# Fitting a nanobody to a nucleoside deaminase

How can a binder cover exposed hydrophobic side chains while accommodating the charged groups beside them? This site on a nucleoside deaminase from Actinomycetes poses that problem: tryptophan, proline, valine and isoleucine share the surface with arginines and glutamates, which are costly to bury without partners.

The target sequence is: MTDPARTDEYFLGLASEQARIGWEEGGVPIGAALVHDGEVLAVGRNRRVQMDSAIRHGETDCIERAGRLPAAVYRKSVLYTTLSPCFMCAGTALLYEIPRIVIGENRSFEMSESLLREHVNGQVDVPAGGQVKVPGPC

The starting nanobody is: EVQLVESGGGLVQAGESLRLSCAASGSLEGYYELGWYRQPPGKQREGVAAILRGGLLLYAESVKGRFAISKANAKNTVYLQMNSLRPEDTAVYYCKVFQDYIEYWGQGTQVTVSS

Backbone model:
């Protein structure tokens, strides 16, 4: 059913590519992906700068791009984000009962993870200690 | 409050190199993005190079292979090595730190590349 090479790291990679694209556009380098049964439903990126928007974070931009999906689809989806979500983004994920959130990095910012974990259907994973491995310049 | 001070700008000839430095008032370990941005004359500010938390490096397409970003945590300093400079690289260069959805910017340093 799903491609064996499509892992959490693969999907975080898609979110990271959105972060890179957003950064090239002049925005904050944060991205997200929404995945259902190994299939990407949408990707999104922080577009606060690009759209002069108070609410277009990576996660909310991604969910907006996914659109008005059936509730059952959201309930079987995984949200990938490059940075730990704020209260607004966590609340959006909880509203649609997205059961699992995978976070690329939570050491520079963390706000909502305990809230997400306390929710009945919430699962929060932070692979590889919450960082994407890259070469250090020094 | 993080304070950032850029240095190393100046006037150079095309093809030459410059190294920009950005001294931070505090530790460089607690942020999501460390970066260099530039504002060319009459244009909007644009990203040049960045280090994301975890060491991921980003470069604008126009500078790949010519510019290199690095940091020295012991010195709380971010560097931008700029090689093979072109007149199009003329701009005010700004250092940026992004943490907790707050952007901290330096005052900028002028780089002018003459033909």
């Amino acid at each position: 059913m799903t491609d064996p090479a499509r892992t959490d790291e693969y999907f975080l990679g898609l979110a990271s590519e959105q972060a890179r694209i957003g950064w090239e556009e002049g925005g904050v380098p944060i991205g997200a992906a929404l995945v259902h049964d190994g299939e990407v439903l949408a990707v999104g990126r922080n577009r606060r700068v690009q759209m002069d928007s108070a609410i277009r974070h990576g996660e909310t931009d991604c969910i907006e791009r996914a659109g008005r999906l059936p509730a059952a689809v959201y309930r079987k989806s995984v949200l990938y984000t490059t940075l730990s979500p704020c209260f607004m983004c966590a609340g959006t994920a909880l509203l649609y009962e997205i059961p699992r959130i995978v976070i690329g990095e939570n050491r520079s910012f963390e706000m909502s993870e305990s809230l997400l974990r306390e929710h009945v259907n919430g699962q929060v994973d932070v692979p590889a200690g919450g960082q994407v491995k890259v070469p250090g310049p020094c | 409050e993080v304070q950032l001070v850029e240095s190393g700008g100046g006037l150079v000839q095309a093809g030459e190199s410059l190294r920009l430095s950005c001294a931070a008032s505090g530790s460089l370990e607690g942020y999501y993005e460390l970066g260099w941005y530039r504002q060319p004359p009459g244009k909007q500010r644009e990203g040049v190079a960045a280090i994301l938390r975890g060491g991921l490096l980003l470069y604008a397409e126009s500078v790949k292979g010519r510019f290199a970003i690095s940091k020295a945590n012991a010195k709380n300093t971010v560097y931008l090595q700029m090689n093979s400079l072109r007149p199009e690289d003329t701009a005010v260069y700004y250092c940026k730190v992004f943490q907790d959805y707050i952007e901290y910017w330096g005052q900028g340093t002028q780089v002018t590349v003459s033909s």

Every structure and binding outcome here comes from computational prediction, not measurement. Residues are numbered sequentially along each chain, without an antibody scheme, and belong to the nanobody unless marked as the target's. Each design is compared with its parent sequence, the best so far.

## 1. Leu58 to Val

Leu58 in CDR2 rests against target Arg20 and Trp23. What happens if it becomes Val?

Predicted affinity falls, and the model cannot place the nanobody reliably. The shorter side chain may not reach the target helix well.

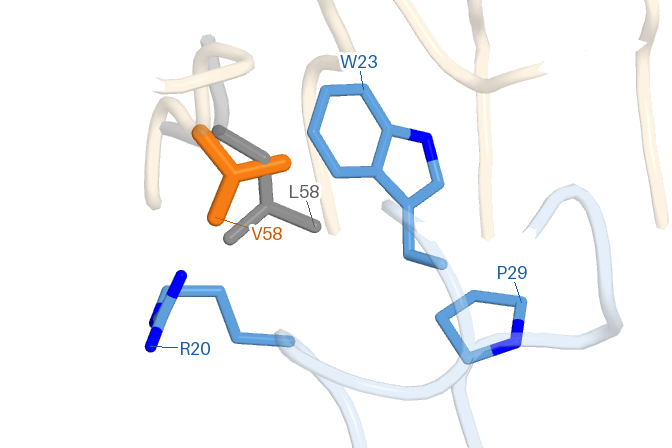
Leu58 to Val, with the old side chain gray, the new one orange, and target Arg20, Trp23 and Pro29 blue. The close-ups each come from a single predicted structure, whose polar contacts are dashed; a bond that most other predictions lack is treated as absent in the text.

## 2. Gly30 to Asn, Leu56 to Glu

Gly30 in CDR1 grazes target Ser108, while Leu56 in CDR2 meets target Val134. How do polar replacements fare?

This design is a better predicted binder and becomes the parent sequence. Asn30 brushes target Arg107 and Ser108, Glu56 has no lasting partner, and framework Tyr37 gains contact with target Gly26. These small changes do not clearly explain the gain.

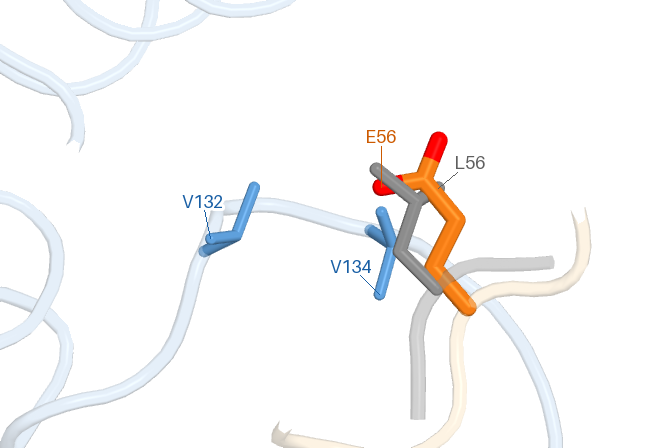
Leu56 to Glu beside target Val132 and Val134.

## 3. Tyr32 to Ile, Phe98 to Leu

Tyr32 in CDR1 lies against target Pro29, Ile30 and Leu83, hydrogen-bonding to target Thr82 and the Pro29 backbone. Phe98 in CDR3 covers target Val28 and Ile30. What follows when both become aliphatic?

The design underperforms in silico. Ile32 keeps only target Leu83 and Leu98 only target Val28, while the nanobody shifts and Tyr101 leaves target His57. Hydrophobicity alone probably cannot replace the rings' shape and the tyrosine's hydrogen bonds.

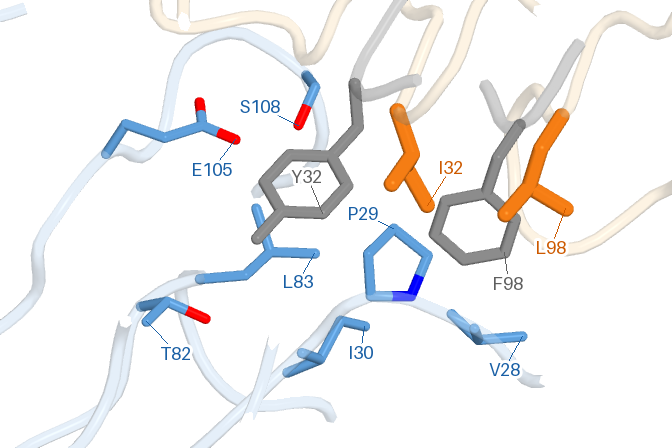
Tyr32 to Ile and Phe98 to Leu near target Val28, Pro29, Ile30, Thr82 and Leu83.

## 4. Asn30 to Asp, Asp100 to Asn

Asn30 skims target Arg107 and Ser108, and Asp100 in CDR3 skims target Ser108 and Phe109. Does it matter which carries the negative charge?

The exchange is inferior by the score. Asp30 brushes only target Ser108, while Asn100 settles against target Phe109. The contacts offer no clear cause.

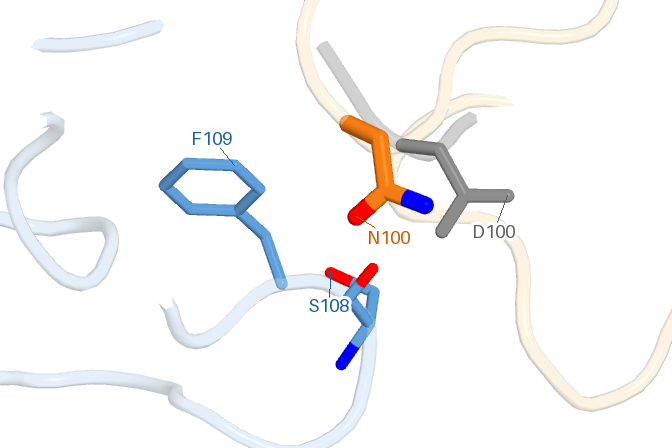
Asp100 to Asn beside target Ser108 and Phe109.

## 5. Glu29 to Tyr

Glu29 in CDR1 has no consistent contact with the target. What does Tyr do here?

By the model, the nanobody is less likely to bind. Tyr29 also finds no partner, and Tyr101 loses its hydrogen bond to target His57, so the effect may be indirect.

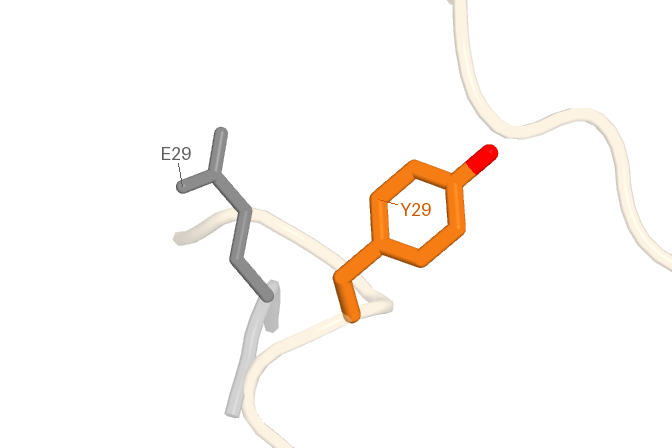
Glu29 to Tyr, with no target residue close enough to draw.

## 6. Glu33 to Gly, Phe98 to Tyr

Glu33 in CDR1 hydrogen-bonds to target Trp23 and leans on target Pro29; Phe98 covers target Val28 and Ile30. What comes of removing one side chain and adding a hydroxyl to the other?

Predicted affinity falls sharply. Tyr98 keeps the ring's partners, but Gly33 disengages and Tyr101 loses target Ile30 and its bond to target His57. New framework contacts with target Glu24 do not compensate. Losing the glutamate is a plausible cause, though it is not isolated.

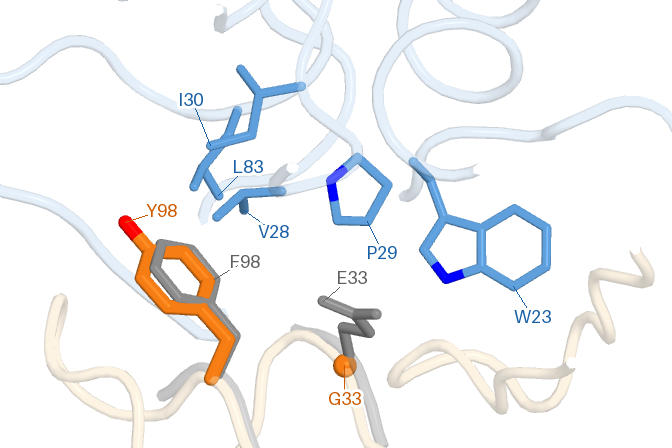
Glu33 to Gly and Phe98 to Tyr near target Trp23, Val28, Pro29 and Ile30.

## 7. Tyr101 to Gly

Tyr101 in CDR3 sits among target Ile30, His57, Leu83 and Phe109, hydrogen-bonding to the histidine. How does Gly compare?

It makes a poorer predicted binder. Gly101 only grazes target Ser108 and Phe109. Phe98 reaches target Leu83 and Asp100 forms a backbone hydrogen bond with target Ser108, but these apparently cannot replace the ring's packing.

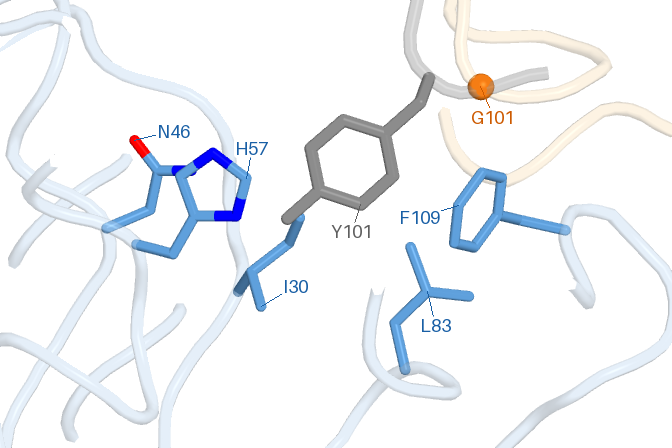
Tyr101 to Gly among target Ile30, His57, Leu83 and Phe109.

## 8. Glu33 to Lys, Gly54 to Glu, Phe98 to Leu

Glu33 engages target Trp23 and Pro29, Gly54 in CDR2 brushes target Gln131, and Phe98 meets target Val28 and Ile30. What do these mutations do together?

The design is far inferior by the score, and no dependable binding arrangement emerges. Lysine cannot accept a hydrogen bond from tryptophan as glutamate can, which may contribute, but all three mutations remain suspects.

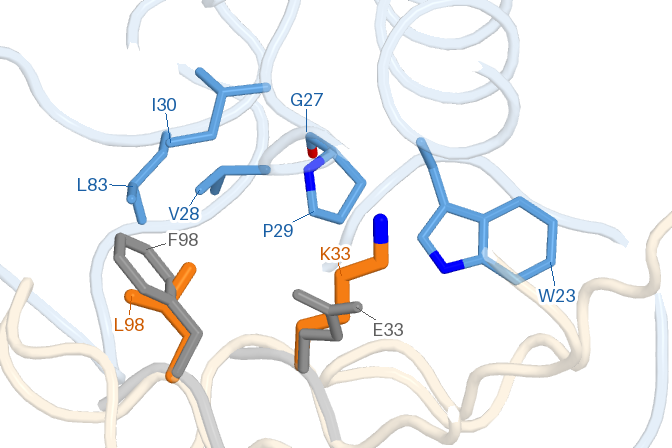
Glu33 to Lys and Phe98 to Leu, overlaid on the parent's pose, near target Trp23, Val28, Pro29 and Ile30.

## 9. Tyr32 to Leu, Gly54 to Asp, Leu58 to Gln

Tyr32 contacts target Pro29, Ile30, Thr82 and Leu83, Gly54 skims target Gln131, and Leu58 rests on target Trp23. Which way does the prediction move?

Binding becomes less likely, by the model. Leu32 retains target Pro29 and Ile30 but neither hydrogen bond, Asp54 still skims target Gln131, and Gln58 meets target Arg20 and Trp23. The tyrosine's lost bonds are a likely contributor.

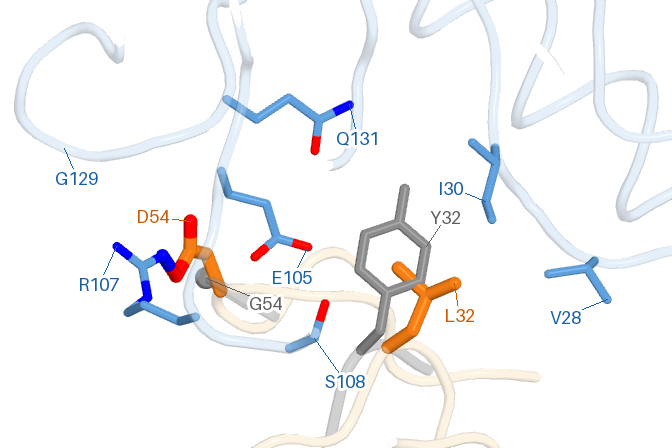
Tyr32 to Leu and Gly54 to Asp near target Ile30, Glu105 and Gln131.

## 10. Glu29 to Tyr, Leu58 to Trp, Asp100 to Asn

Glu29 lacks a steady partner, Leu58 touches target Trp23, and Asp100 grazes target Ser108 and Phe109. How does this combination fare?

Predicted affinity rises, and all three mutations enter the parent sequence. Trp58 spans target Ala19, Arg20, Trp23 and Pro29, while Leu52 leaves that proline and the Tyr59 backbone hydrogen-bonds to target Arg20. Contacts at positions 29 and 100 are unchanged, suggesting that the broad indole helps, although it is not tested alone.

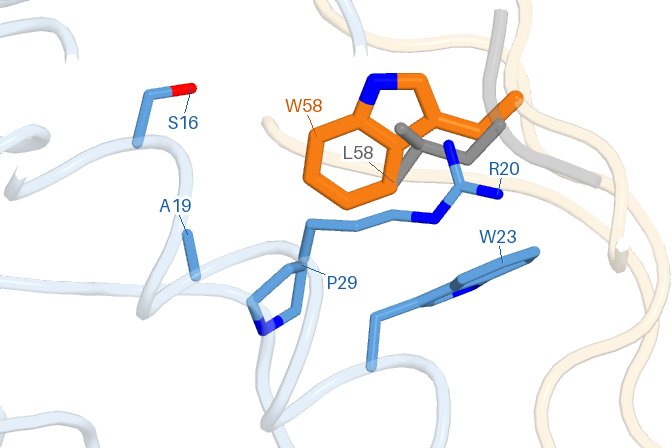
Leu58 to Trp beside target Ala19, Arg20, Trp23 and Pro29.

## 11. Tyr31 to Leu, Phe98 to Pro

Tyr31 in CDR1 lightly touches target Ser108, and Phe98 covers target Val28 and Ile30. What happens with Leu and Pro in their places?

The result is a much poorer predicted binder. Leu31 keeps its light touch, but Pro98 has no stable contact, Asn30 loses its hold on target Ser108, and Tyr101 its bond to target His57. Proline probably uncovers the hydrophobic patch and may distort CDR3.

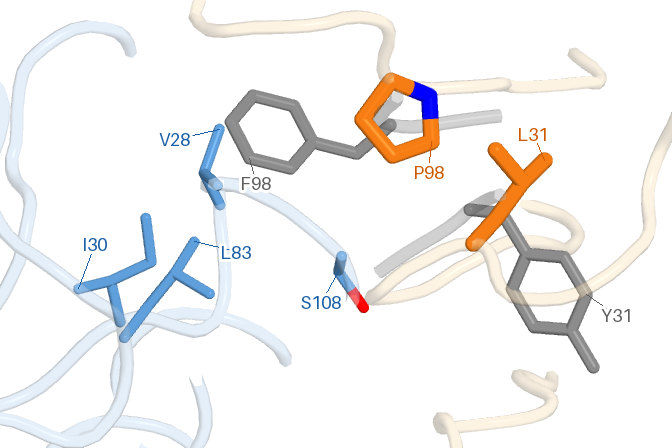
Tyr31 to Leu and Phe98 to Pro near target Val28, Ile30 and Ser108.

## 12. Arg53 to Ser

Arg53 in CDR2 forms a salt bridge with target Glu105 and lies against target Arg107 and Ser108. What does a small, neutral residue do here?

It outperforms arginine in silico and joins the parent sequence. Ser53 hydrogen-bonds to target Glu105, though Asn30 loses its bond and packing with target Ser108. Serine plausibly satisfies the glutamate without bringing a positive charge near target Arg107.

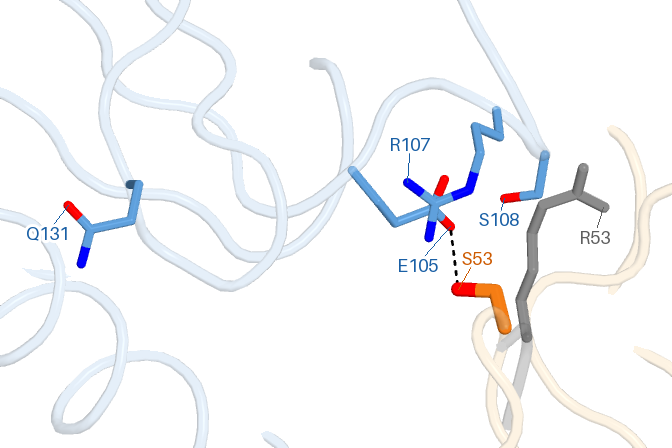
Arg53 to Ser beside target Glu105, Arg107 and Ser108.

## 13. Ala50 to Tyr, Asn100 to Met, Tyr101 to Asn

Ala50 in CDR2 touches target Trp23, Asn100 grazes target Ser108 and Phe109, and Tyr101 nestles among target Ile30, His57, Leu83 and Phe109. What follows from redistributing their bulk?

Predicted affinity drops steeply. Tyr50 meets target Trp23 and Pro29, and Met100 makes a backbone hydrogen bond with target Ser108. However, Asn101 keeps only target Phe109, and Tyr32 loses target Pro29 and Ile30. Crowding by Tyr50 may compound the missing CDR3 ring.

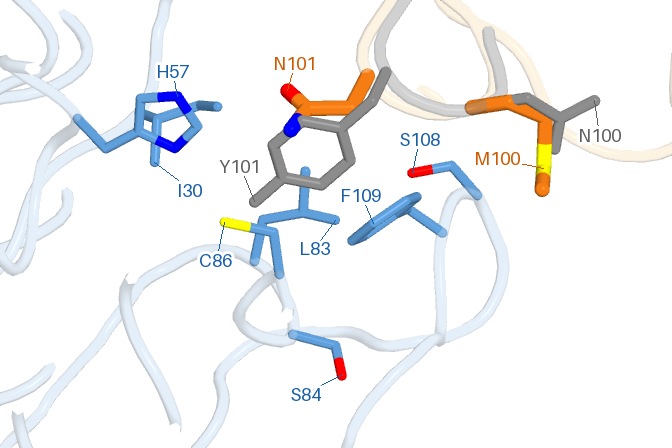
Asn100 to Met and Tyr101 to Asn near target Ile30, His57, Leu83, Ser108 and Phe109.

## 14. Asn30 to Gly, Trp58 to Leu

Asn30 brushes target Arg107 and Ser108, while Trp58 spans target Ala19, Arg20, Trp23 and Pro29. What if both revert to their starting residues?

The model finds this design much less likely to bind. Gly30 grazes target Ser108, Leu58 holds only target Trp23, and backbone hydrogen bonds from Gly47 to target Trp23 and Tyr59 to target Arg20 disappear. This again suggests an anchoring role for Trp58.

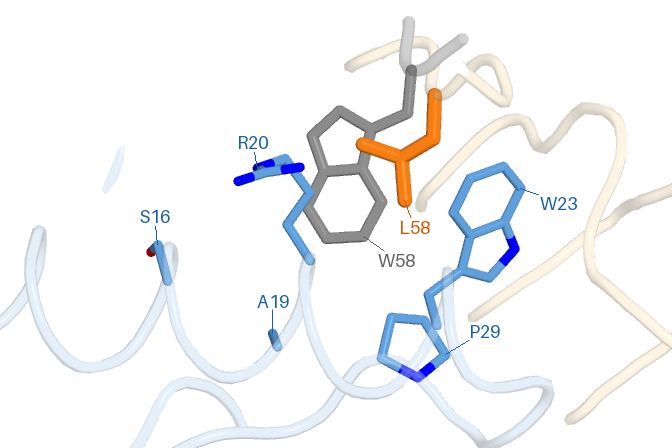
Trp58 to Leu beside target Ala19, Arg20, Trp23 and Pro29.

## 15. Ser53 to Arg, Tyr101 to Arg

Ser53 bonds to target Glu105, and Tyr101 contacts target Ile30, His57, Leu83 and Phe109. How do two arginines compare?

They underperform in silico. Arg53 regains its salt bridge but sits near target Arg107. Arg101 hydrogen-bonds to target His57 and the Ser84 backbone yet loses target Ile30, and Glu33 loses its bond to target Trp23. Given design 12, Arg53 could account for the decline by itself.

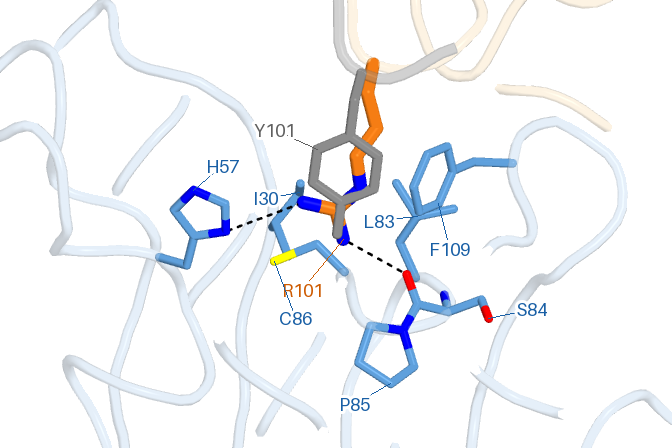
Tyr101 to Arg among target Ile30, His57, Leu83, Ser84 and Phe109.

## 16. Tyr59 to Asp, Tyr101 to Phe

Tyr59 in CDR2 bonds to target Arg20 through its backbone, while Tyr101 meets target Ile30, His57, Leu83 and Phe109. What does replacing both tyrosines do?

Predicted affinity is essentially unchanged, and the parent sequence stays. Asp59 keeps the backbone bond, and Phe101 retains every partner except target Ile30. The ring at 101 seems to matter more than its hydroxyl.

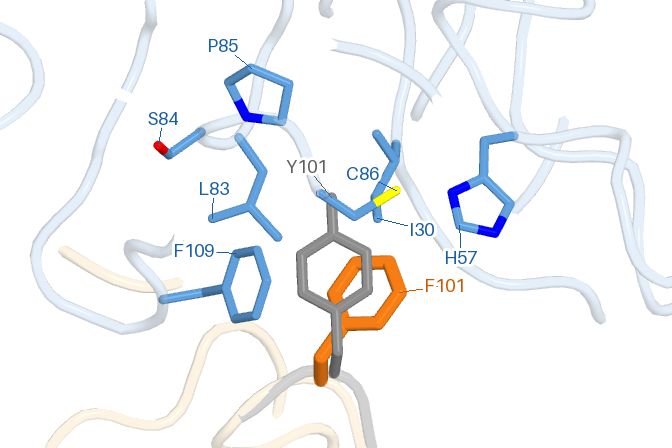
Tyr101 to Phe among target Ile30, His57, Leu83 and Phe109.

## 17. Glu33 to Ile, Asn100 to Phe

Glu33 hydrogen-bonds to target Trp23 and touches target Pro29; Asn100 skims target Ser108 and Phe109. How do hydrophobic replacements fare?

By the score, they are markedly inferior. Ile33 touches both partners without the hydrogen bond, Phe100 gains packing and a backbone bond with target Ser108, Ser53 releases target Glu105, and Glu103 leaves target Val28. Position 33 probably needs a hydrogen-bond acceptor, though Phe100 may share responsibility.

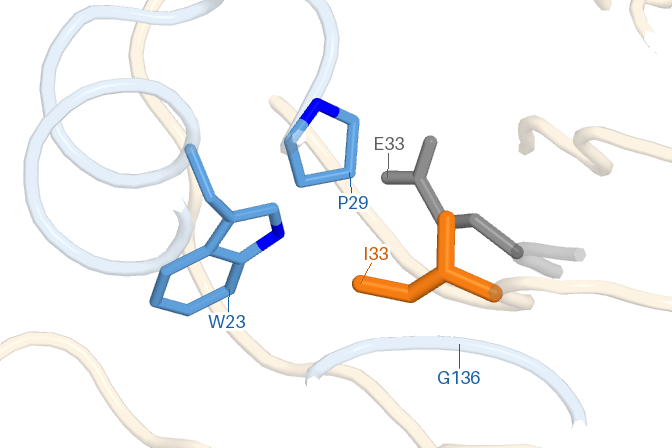
Glu33 to Ile beside target Trp23 and Pro29.

## 18. Asn30 to Tyr, Tyr59 to Asp

Asn30 grazes target Arg107 and Ser108, and the Tyr59 backbone bonds to target Arg20. What comes of adding one ring and removing another?

The design is a poorer predicted binder. Both new residues keep the old contacts, which leaves the decline unexplained.

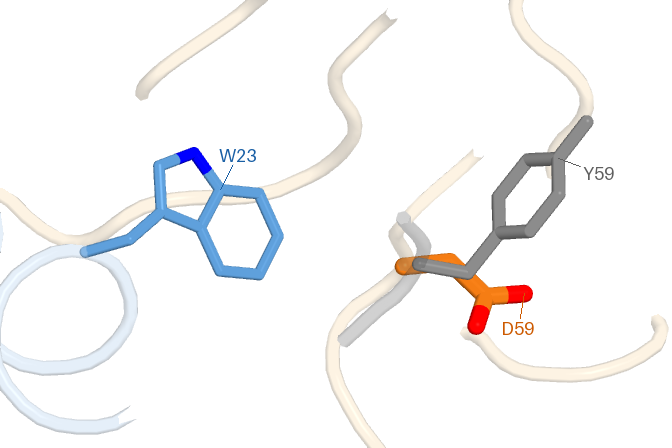
Tyr59 to Asp near target Trp23.

## What this target wants from a binder

Design 12 is the best overall, with a confidently modelled interface and predicted affinity far above the start. It carries Glu29 to Tyr, Gly30 to Asn, Arg53 to Ser, Leu56 to Glu, Leu58 to Trp and Asp100 to Asn.

Its sequence is: EVQLVESGGGLVQAGESLRLSCAASGSLYNYYELGWYRQPPGKQREGVAAILSGGELWYAESVKGRFAISKANAKNTVYLQMNSLRPEDTAVYYCKVFQNYIEYWGQGTQVTVSS

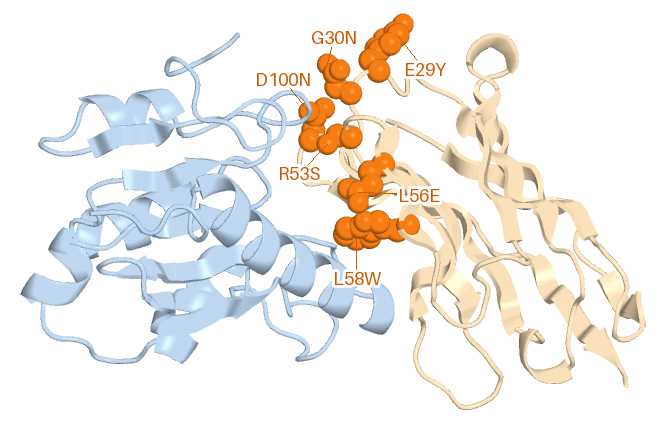
The final complex, with the target pale blue, the nanobody pale orange, and side chains that differ from the start as orange spheres.

The predictions favor aromatic rings over the target's hydrophobic surface: Trp58 against the helix bearing target Trp23, Phe98 over target Val28 and Ile30, and Tyr or Phe at 101 beside target His57, Leu83 and Phe109. They also favor well-placed hydrogen bonds, from Tyr32 to target Thr82 and the Pro29 backbone, Glu33 to target Trp23, and a small, neutral Ser53 to target Glu105.

They disfavor removing the rings at 32, 58, 98 or 101, replacing Glu33, and placing arginine at 53 near target Arg107. Single mutations support the preferences for Ser53, a substantial side chain at 101 and Leu over Val at 58; the rest are inferred from combinations.